The target is NusG from Thermodesulfobacteriota, a bacterial transcription termination and antitermination protein.

Target sequence: MAQQWYVVHVFAGFEKELKKKIEEALEEAGIKDKVSEIVVPPEKIIEIIGLPSGPVARKFYPGYLLVRAEPDPEVFEVIQKVDRVVGFMGGKSPQPLREEEAQKILERLRVTEIKPKPRYQFEPGDRVRVIQGPFANFHGVVEEVKPDKGKVRVLVSIFGRETPVELEFAHVQKI

Starting minibinder, 73 residues: GYYMDYSNPEYRRRVLDQYLRGMRRDLKRLVKKGKVKEALALFVKYAMGMDEQLGLTEEDKKEVFAIFEEVFN

The two are predicted to dock like this:
């Protein structure tokens, strides 16, 4: 049976861990040979695929893996049982990508986009407010600046607990 | 067609519930083992992932931080 490409929706942020867990689950089930490749997309690349009726493409949301597999129900069941896997595109009847569509996605994933890093203006000890993301409006103190990654680690106070949060410079404001 | 559609509120709610259940379970497990710093790091990872994938509303954030308070308090 020829292998096809599938999209597996997973919790965002857990893609690398899940690739490993899925490989382990397939090996334990004795069917790893039915899955030739699991591709973790590069962080920060969102691909848009054109729709037939216009320039707007289908959009992959963050939190997915590309899986090259035989269309075998046992493979689908083993992968779907893995913790933090949401499910296959197509639900209970996994829908393969067309080969041309899959190759376009894979080609774009091979190109690493490097965005210019903004100039950082933070120093350890600065008091800051988070202005975007789930921690918006929390206050904290800069612990470390990572200029090569364009990020700052902030000790954010959450219900009295200092919690290190790594944030992009653009999401943090000095106070 | 469309691959995943978080604009569907029932689908989005199911995915959010999956995240919240997984987060609560994992954080409680780590705290019970005394791994508080690991639990805090995992909370941040979950919260950032949920927001990136779903776009957390202010009401959603209340649920997220209620779990933080439940687990770490």

The site spans two regions of the target. One presents His9, Phe11, Phe14 and Met89, with charged Glu17, Asp83 and Arg84 alongside. The other is a largely hydrophobic surface around Pro134, Phe135 and Phe159, bordered by Arg161. The binder meets them with an N-terminal loop and three helices.

None of these binders has been made or assayed, so all structures and binding effects are predictions. Each design mutates the current lead, the best binder so far, which is initially the starting sequence.

What happens when binder Asp51 goes to Glu and Gln53 to Phe, both in helix 2?

Result: The design underperforms in silico and is set aside. Glu51 keeps the contact with target Pro134 and adds Gly133. Gln53 hydrogen-bonds to target His9 and the backbone of Val10 and Pro62, whereas Phe only rests against His9, Pro62 and Gly63. Losing those bonds is the likelier cost.

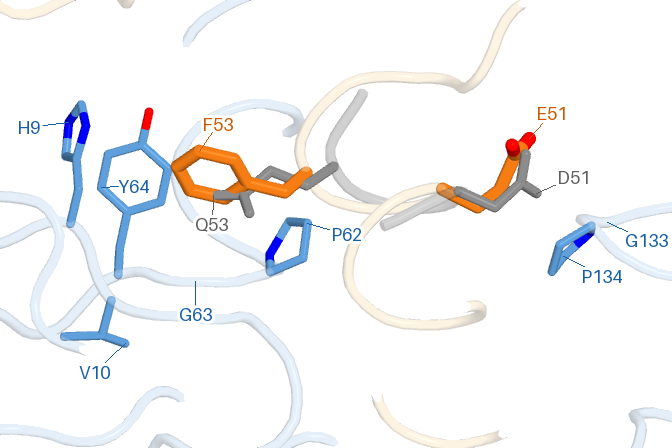
Gln53 to Phe and Asp51 to Glu, with old side chains gray, new ones orange, and target residues including His9, Pro62 and Pro134 blue. These views use one predicted model apiece and draw its polar contacts as dashes; the description keeps to bonds found in a majority of the models.

How does the binder fare with Met4 to Phe in the loop and Phe65 to Lys in helix 3?

Result: The pair is computed to be favorable, and this becomes the current lead. Met4 touches target His9, while Phe also reaches Val7, Tyr64 and Met89. Lys65 keeps target Phe159 but gives up Pro134, Phe135, Phe138 and Ile158. Broader packing at position 4 may outweigh that loss, though neither mutation is tried alone.

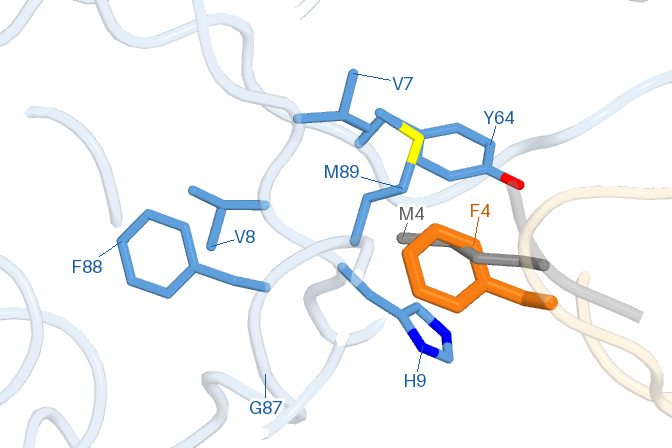
Met4 to Phe beside target Val7, His9, Tyr64 and Met89.

What about Tyr19 to Ser in helix 1?

Result: It underperforms the current lead by a wide margin in silico. Tyr19 lies against target Phe11 and hydrogen-bonds to the backbone of Ala12. Ser only grazes Phe11, and its hydroxyl apparently cannot reach far enough to replace the bond.

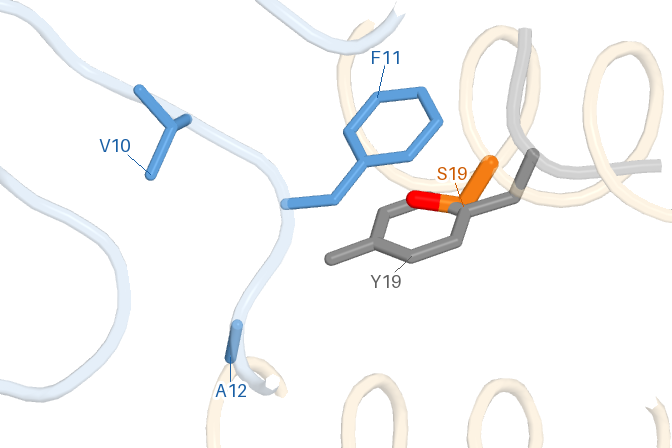
Tyr19 to Ser near target Phe11 and Ala12.

What comes of Tyr2 to Pro in the loop, Ala47 to Ser in helix 2 and Phe68 to Tyr in helix 3?

Result: This design outperforms in silico, and all three mutations carry forward. Pro2 meets target Tyr61, where Tyr2 has no lasting partner. Ser47, like Ala, sits on target Pro134 and Phe135. Tyr68 retains packing with target Phe159 and Arg161 and gains hydrogen bonds to Arg161 and the Ile158 backbone. Those bonds plausibly help, but the credit cannot be divided.

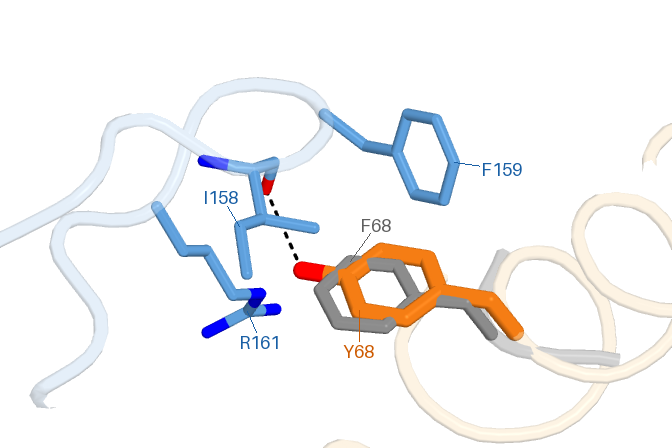
Phe68 to Tyr with target Ile158, Phe159 and Arg161.

How does Gln18 to Trp in helix 1 compare?

Result: It is computed to be unfavorable, so Gln stays. Both side chains touch target Phe11, and Trp adds Val86. These contacts do not explain the decline.

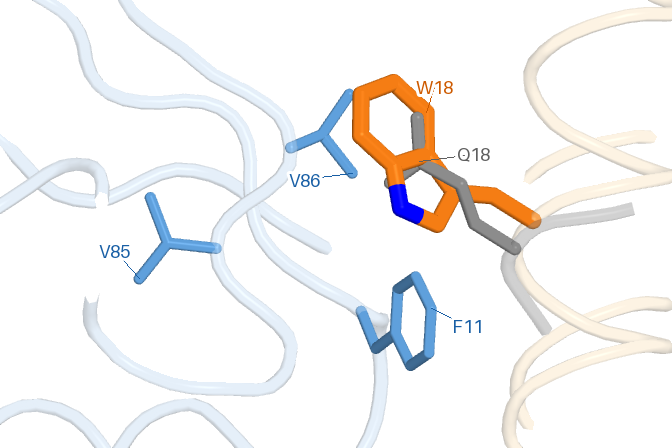
Gln18 to Trp beside target Phe11 and Val86.

What if two loop residues change, Tyr3 to Gln and Leu56 to Ala?

Result: The design underperforms in silico and is dropped. Tyr3 nestles among target Val7, Met89, Leu97 and Ile105, while Gln merely brushes Met89. Ala56 loses only a faint contact with target Pro134, so the vacated hydrophobic patch is the more probable cause.

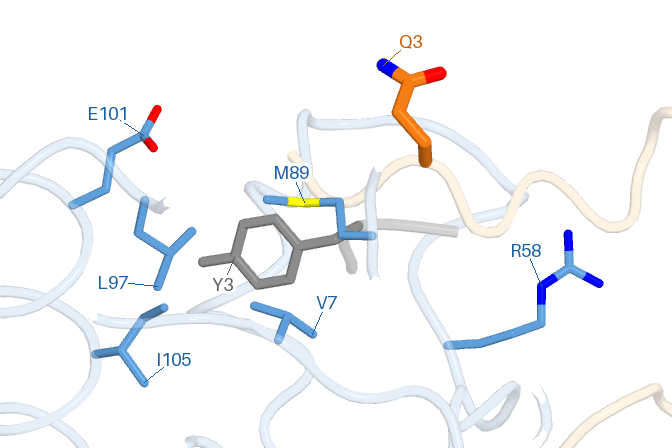
Tyr3 to Gln with target Val7, Met89, Leu97 and Ile105.

What does Gln18 to Ile do in helix 1?

Result: The mutation is computed to be unfavorable. Ile contacts target Phe11 as Gln does, leaving no clear explanation. Since Trp also falls short, this position may prefer a flexible polar residue.

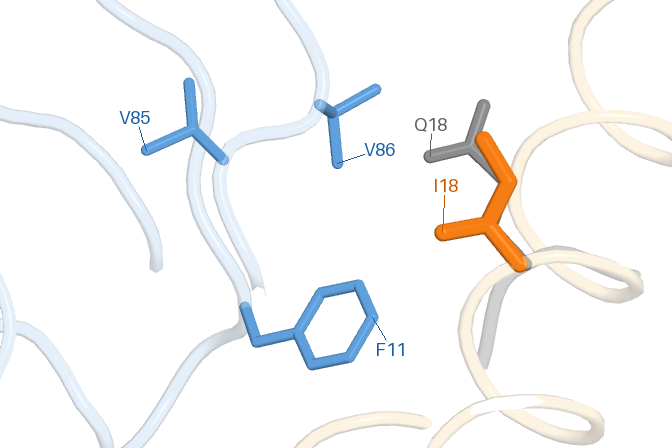
Gln18 to Ile near target Phe11, Val85 and Val86.

What follows from Tyr3 to Asp in the loop with Tyr46 to Trp in helix 2?

Result: This design underperforms badly in silico. Asp3 trades the hydrophobic patch for a hydrogen bond to the backbone of target Gly91. Trp46 still lies against target Phe11 and Phe14, but touches Arg84 without the hydrogen bond Tyr makes to it. Either loss could matter.

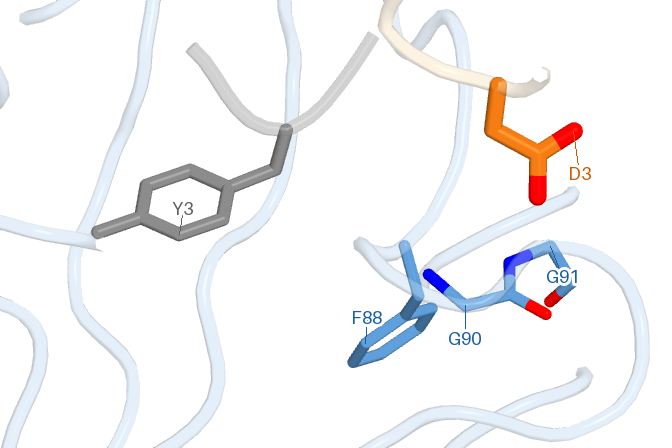
Tyr3 to Asp near target Phe88, Gly90 and Gly91, with the old binder overlaid on the new pose.

And Phe43 to Leu in helix 2 with Phe72 to Met in helix 3?

Result: The pair is computed to be roughly neutral, and the current lead stands. Leu43 keeps target Phe135 but loses Phe159. Met72 drops a backbone hydrogen bond to target Arg161, and binder Tyr68 loses its bond to target Ile158. These interactions appear fairly dispensable.

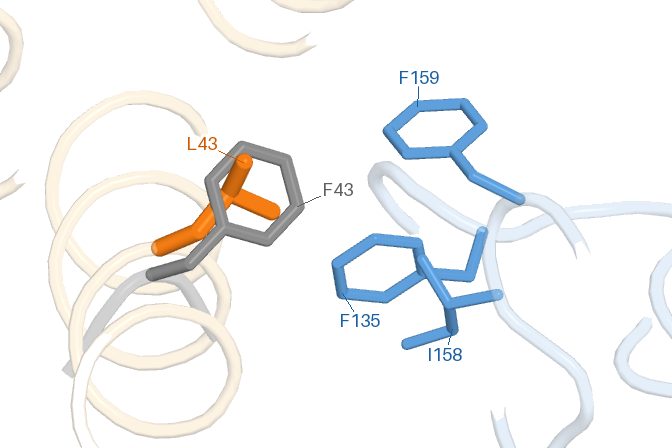
Phe43 to Leu beside target Phe135, Ile158 and Phe159.

What is the effect of Tyr6 to Phe in the loop?

Result: It outperforms in silico and becomes the current lead. The ring stays against target His9, while the hydrogen bond to it disappears. The contacts alone do not explain the gain; perhaps that bond fails to repay the cost of stripping water from the hydroxyl.

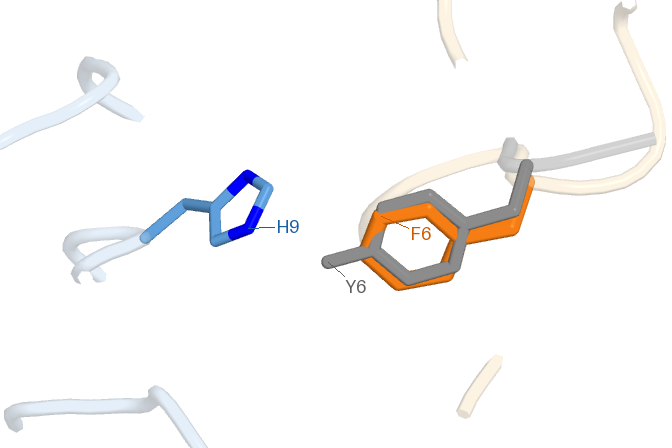
Tyr6 to Phe next to target His9.

How does the loop mutation Tyr3 to Gln fare by itself?

Result: It is computed to be unfavorable and is not kept. In the current lead, Tyr3 covers target Tyr64, Met89, Leu97 and Ile105. Gln keeps Met89 and hydrogen-bonds to the Gly90 backbone, apparently a poor exchange for burying an aromatic ring.

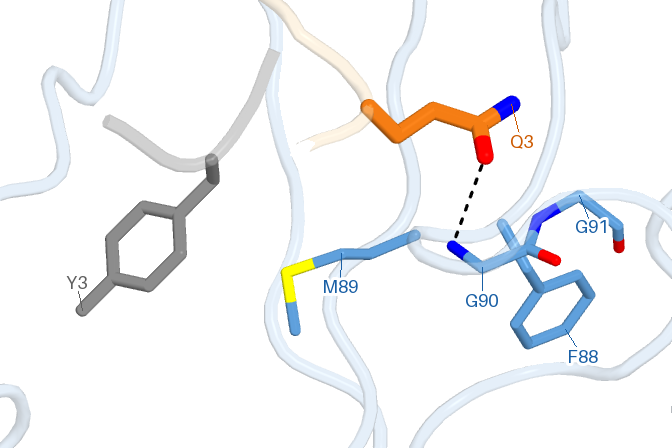
Tyr3 to Gln near target Met89 and Gly90, with the old binder superimposed on the new pose.

What about Val15 to Ala and Tyr19 to Arg in helix 1, plus Leu40 to Ile in helix 2?

Result: The combination is computed to be strongly unfavorable. Ala15 loses target His9, and Arg19 keeps Phe11 but lacks the bond to Ala12. Ile40 retains target Arg161 and adds Thr163, while binder Tyr3 and Phe4 shed some packing. The missing Ala12 bond echoes Ser19, though several losses coincide here.

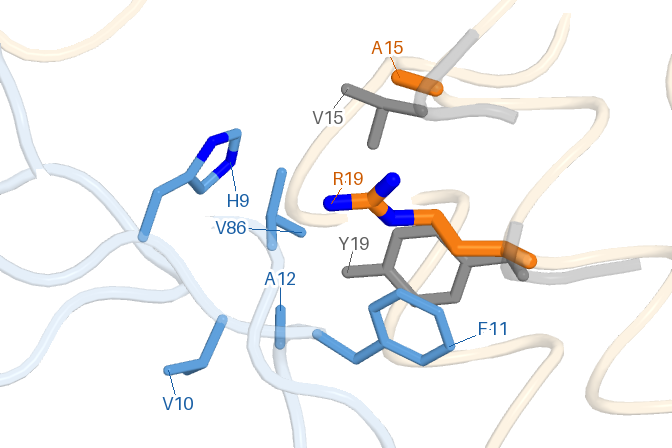
Tyr19 to Arg and Val15 to Ala with target His9, Phe11 and Ala12.

What happens when helix 2 takes Tyr46 to Met, Gly49 to Val and Glu52 to Leu?

Result: The design underperforms severely in silico. No reliable bound arrangement emerges, so its contacts are unknown. In the current lead, Tyr46 engages target Phe11, Phe14 and Arg84, Gly49 skims Ala12, and Glu52 rests on Pro62. Removing the ring or crowding Ala12 might disrupt the fit.

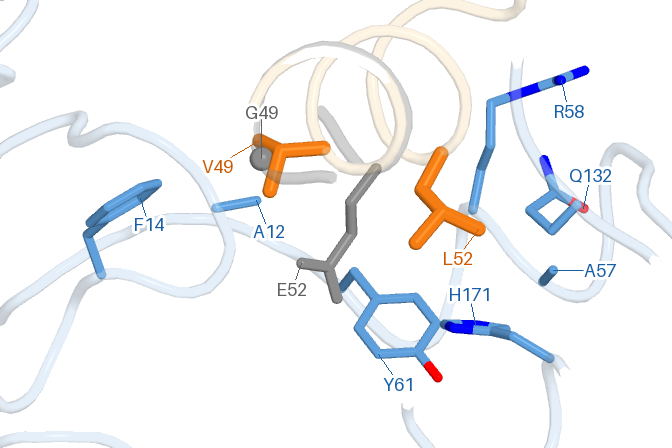
Glu52 to Leu and Gly49 to Val with target residues including Ala12, Phe14 and Tyr61.

Where does Gln53 to Met in helix 2 leave the binder?

Result: The change is computed to be highly unfavorable. Met still touches target His9 and Ala12, but the hydrogen bonds to His9, Val10 and Pro62 vanish, and binder Tyr3 and Phe4 lose some packing. Because Met is similar in size to Gln, the amide seems to be what matters, consistent with the Phe53 design.

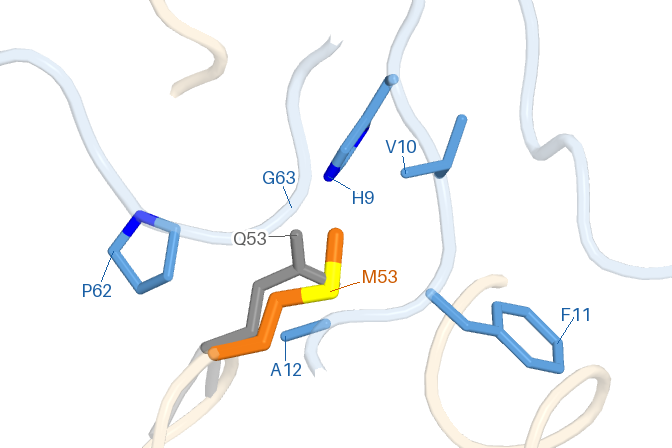
Gln53 to Met among target His9, Val10, Ala12 and Pro62.

How do Tyr19 to Lys in helix 1 and Tyr46 to Val in helix 2 compare with the current lead?

Result: Together they underperform greatly in silico. Lys19 reaches target Phe11 without bonding to Ala12. Val46 keeps target Phe14 but loses Phe11 and the Arg84 bond. Neither reproduces tyrosine's pairing of ring and hydroxyl, which probably explains the drop.

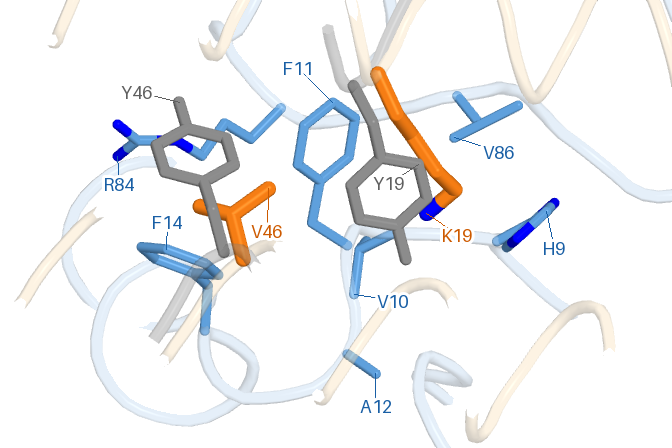
Tyr19 to Lys and Tyr46 to Val beside target Phe11, Ala12, Phe14 and Arg84.

What comes of Tyr3 to Lys in the loop and Val36 to Asn in helix 2?

Result: The pair is computed to be very unfavorable and is discarded. Lys3 leaves the hydrophobic patch, apart from a glancing contact with target Met89. Asn36 loses a marginal contact with target Arg161, although binder Asn73 gains a hydrogen bond there. Given the other Tyr3 replacements, position 3 is the likelier cause.

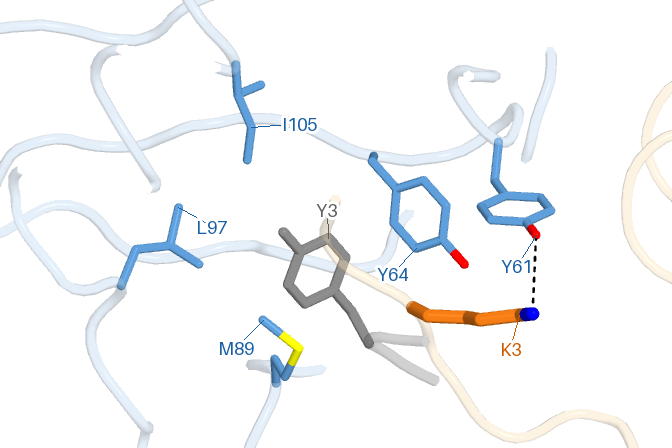
Tyr3 to Lys with target Tyr64, Met89, Leu97 and Ile105.

The best design carries Tyr2 to Pro, Met4 to Phe, Tyr6 to Phe, Ala47 to Ser, Phe65 to Lys and Phe68 to Tyr. It far outperforms the start in silico, and its interface is predicted with confidence.

Final sequence: GPYFDFSNPEYRRRVLDQYLRGMRRDLKRLVKKGKVKEALALFVKYSMGMDEQLGLTEEDKKEVKAIYEEVFN

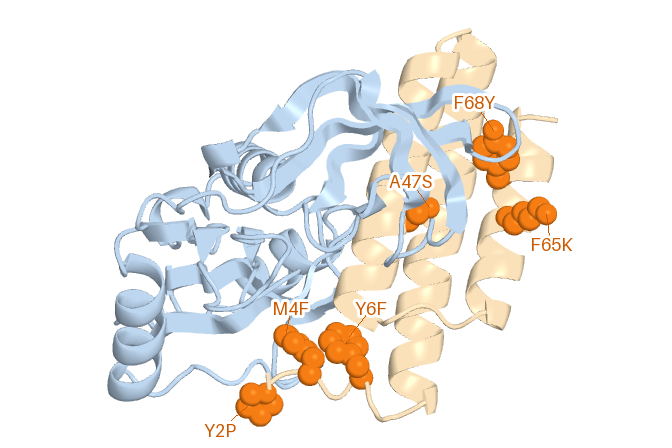
The final complex, with the target pale blue, the binder pale orange and side chains that differ from the start as orange spheres.

Against this target, the predictions favor aromatic packing combined with well-placed hydrogen bonds. The clearest cases are binder Tyr19, spanning target Phe11 and the Ala12 backbone, and binder Gln53, whose amide bonds to target His9 and nearby backbone. They also favor Tyr at position 3, on the hydrophobic patch around target Met89, and Phe over Tyr at position 6, against target His9. Binder Phe4 near target Val7 and Tyr64, Tyr46 on target Phe11 and Phe14, and Tyr68 by target Arg161 look useful too, though that evidence comes only from combined mutations.

The predictions disfavor Gln or charged residues at position 3, Trp or Ile at 18, nonpolar replacements at 53, and designs that give up Tyr19 or Tyr46. Binder positions 43, 65 and 72, around target Phe159 and Arg161, appear more tolerant of change.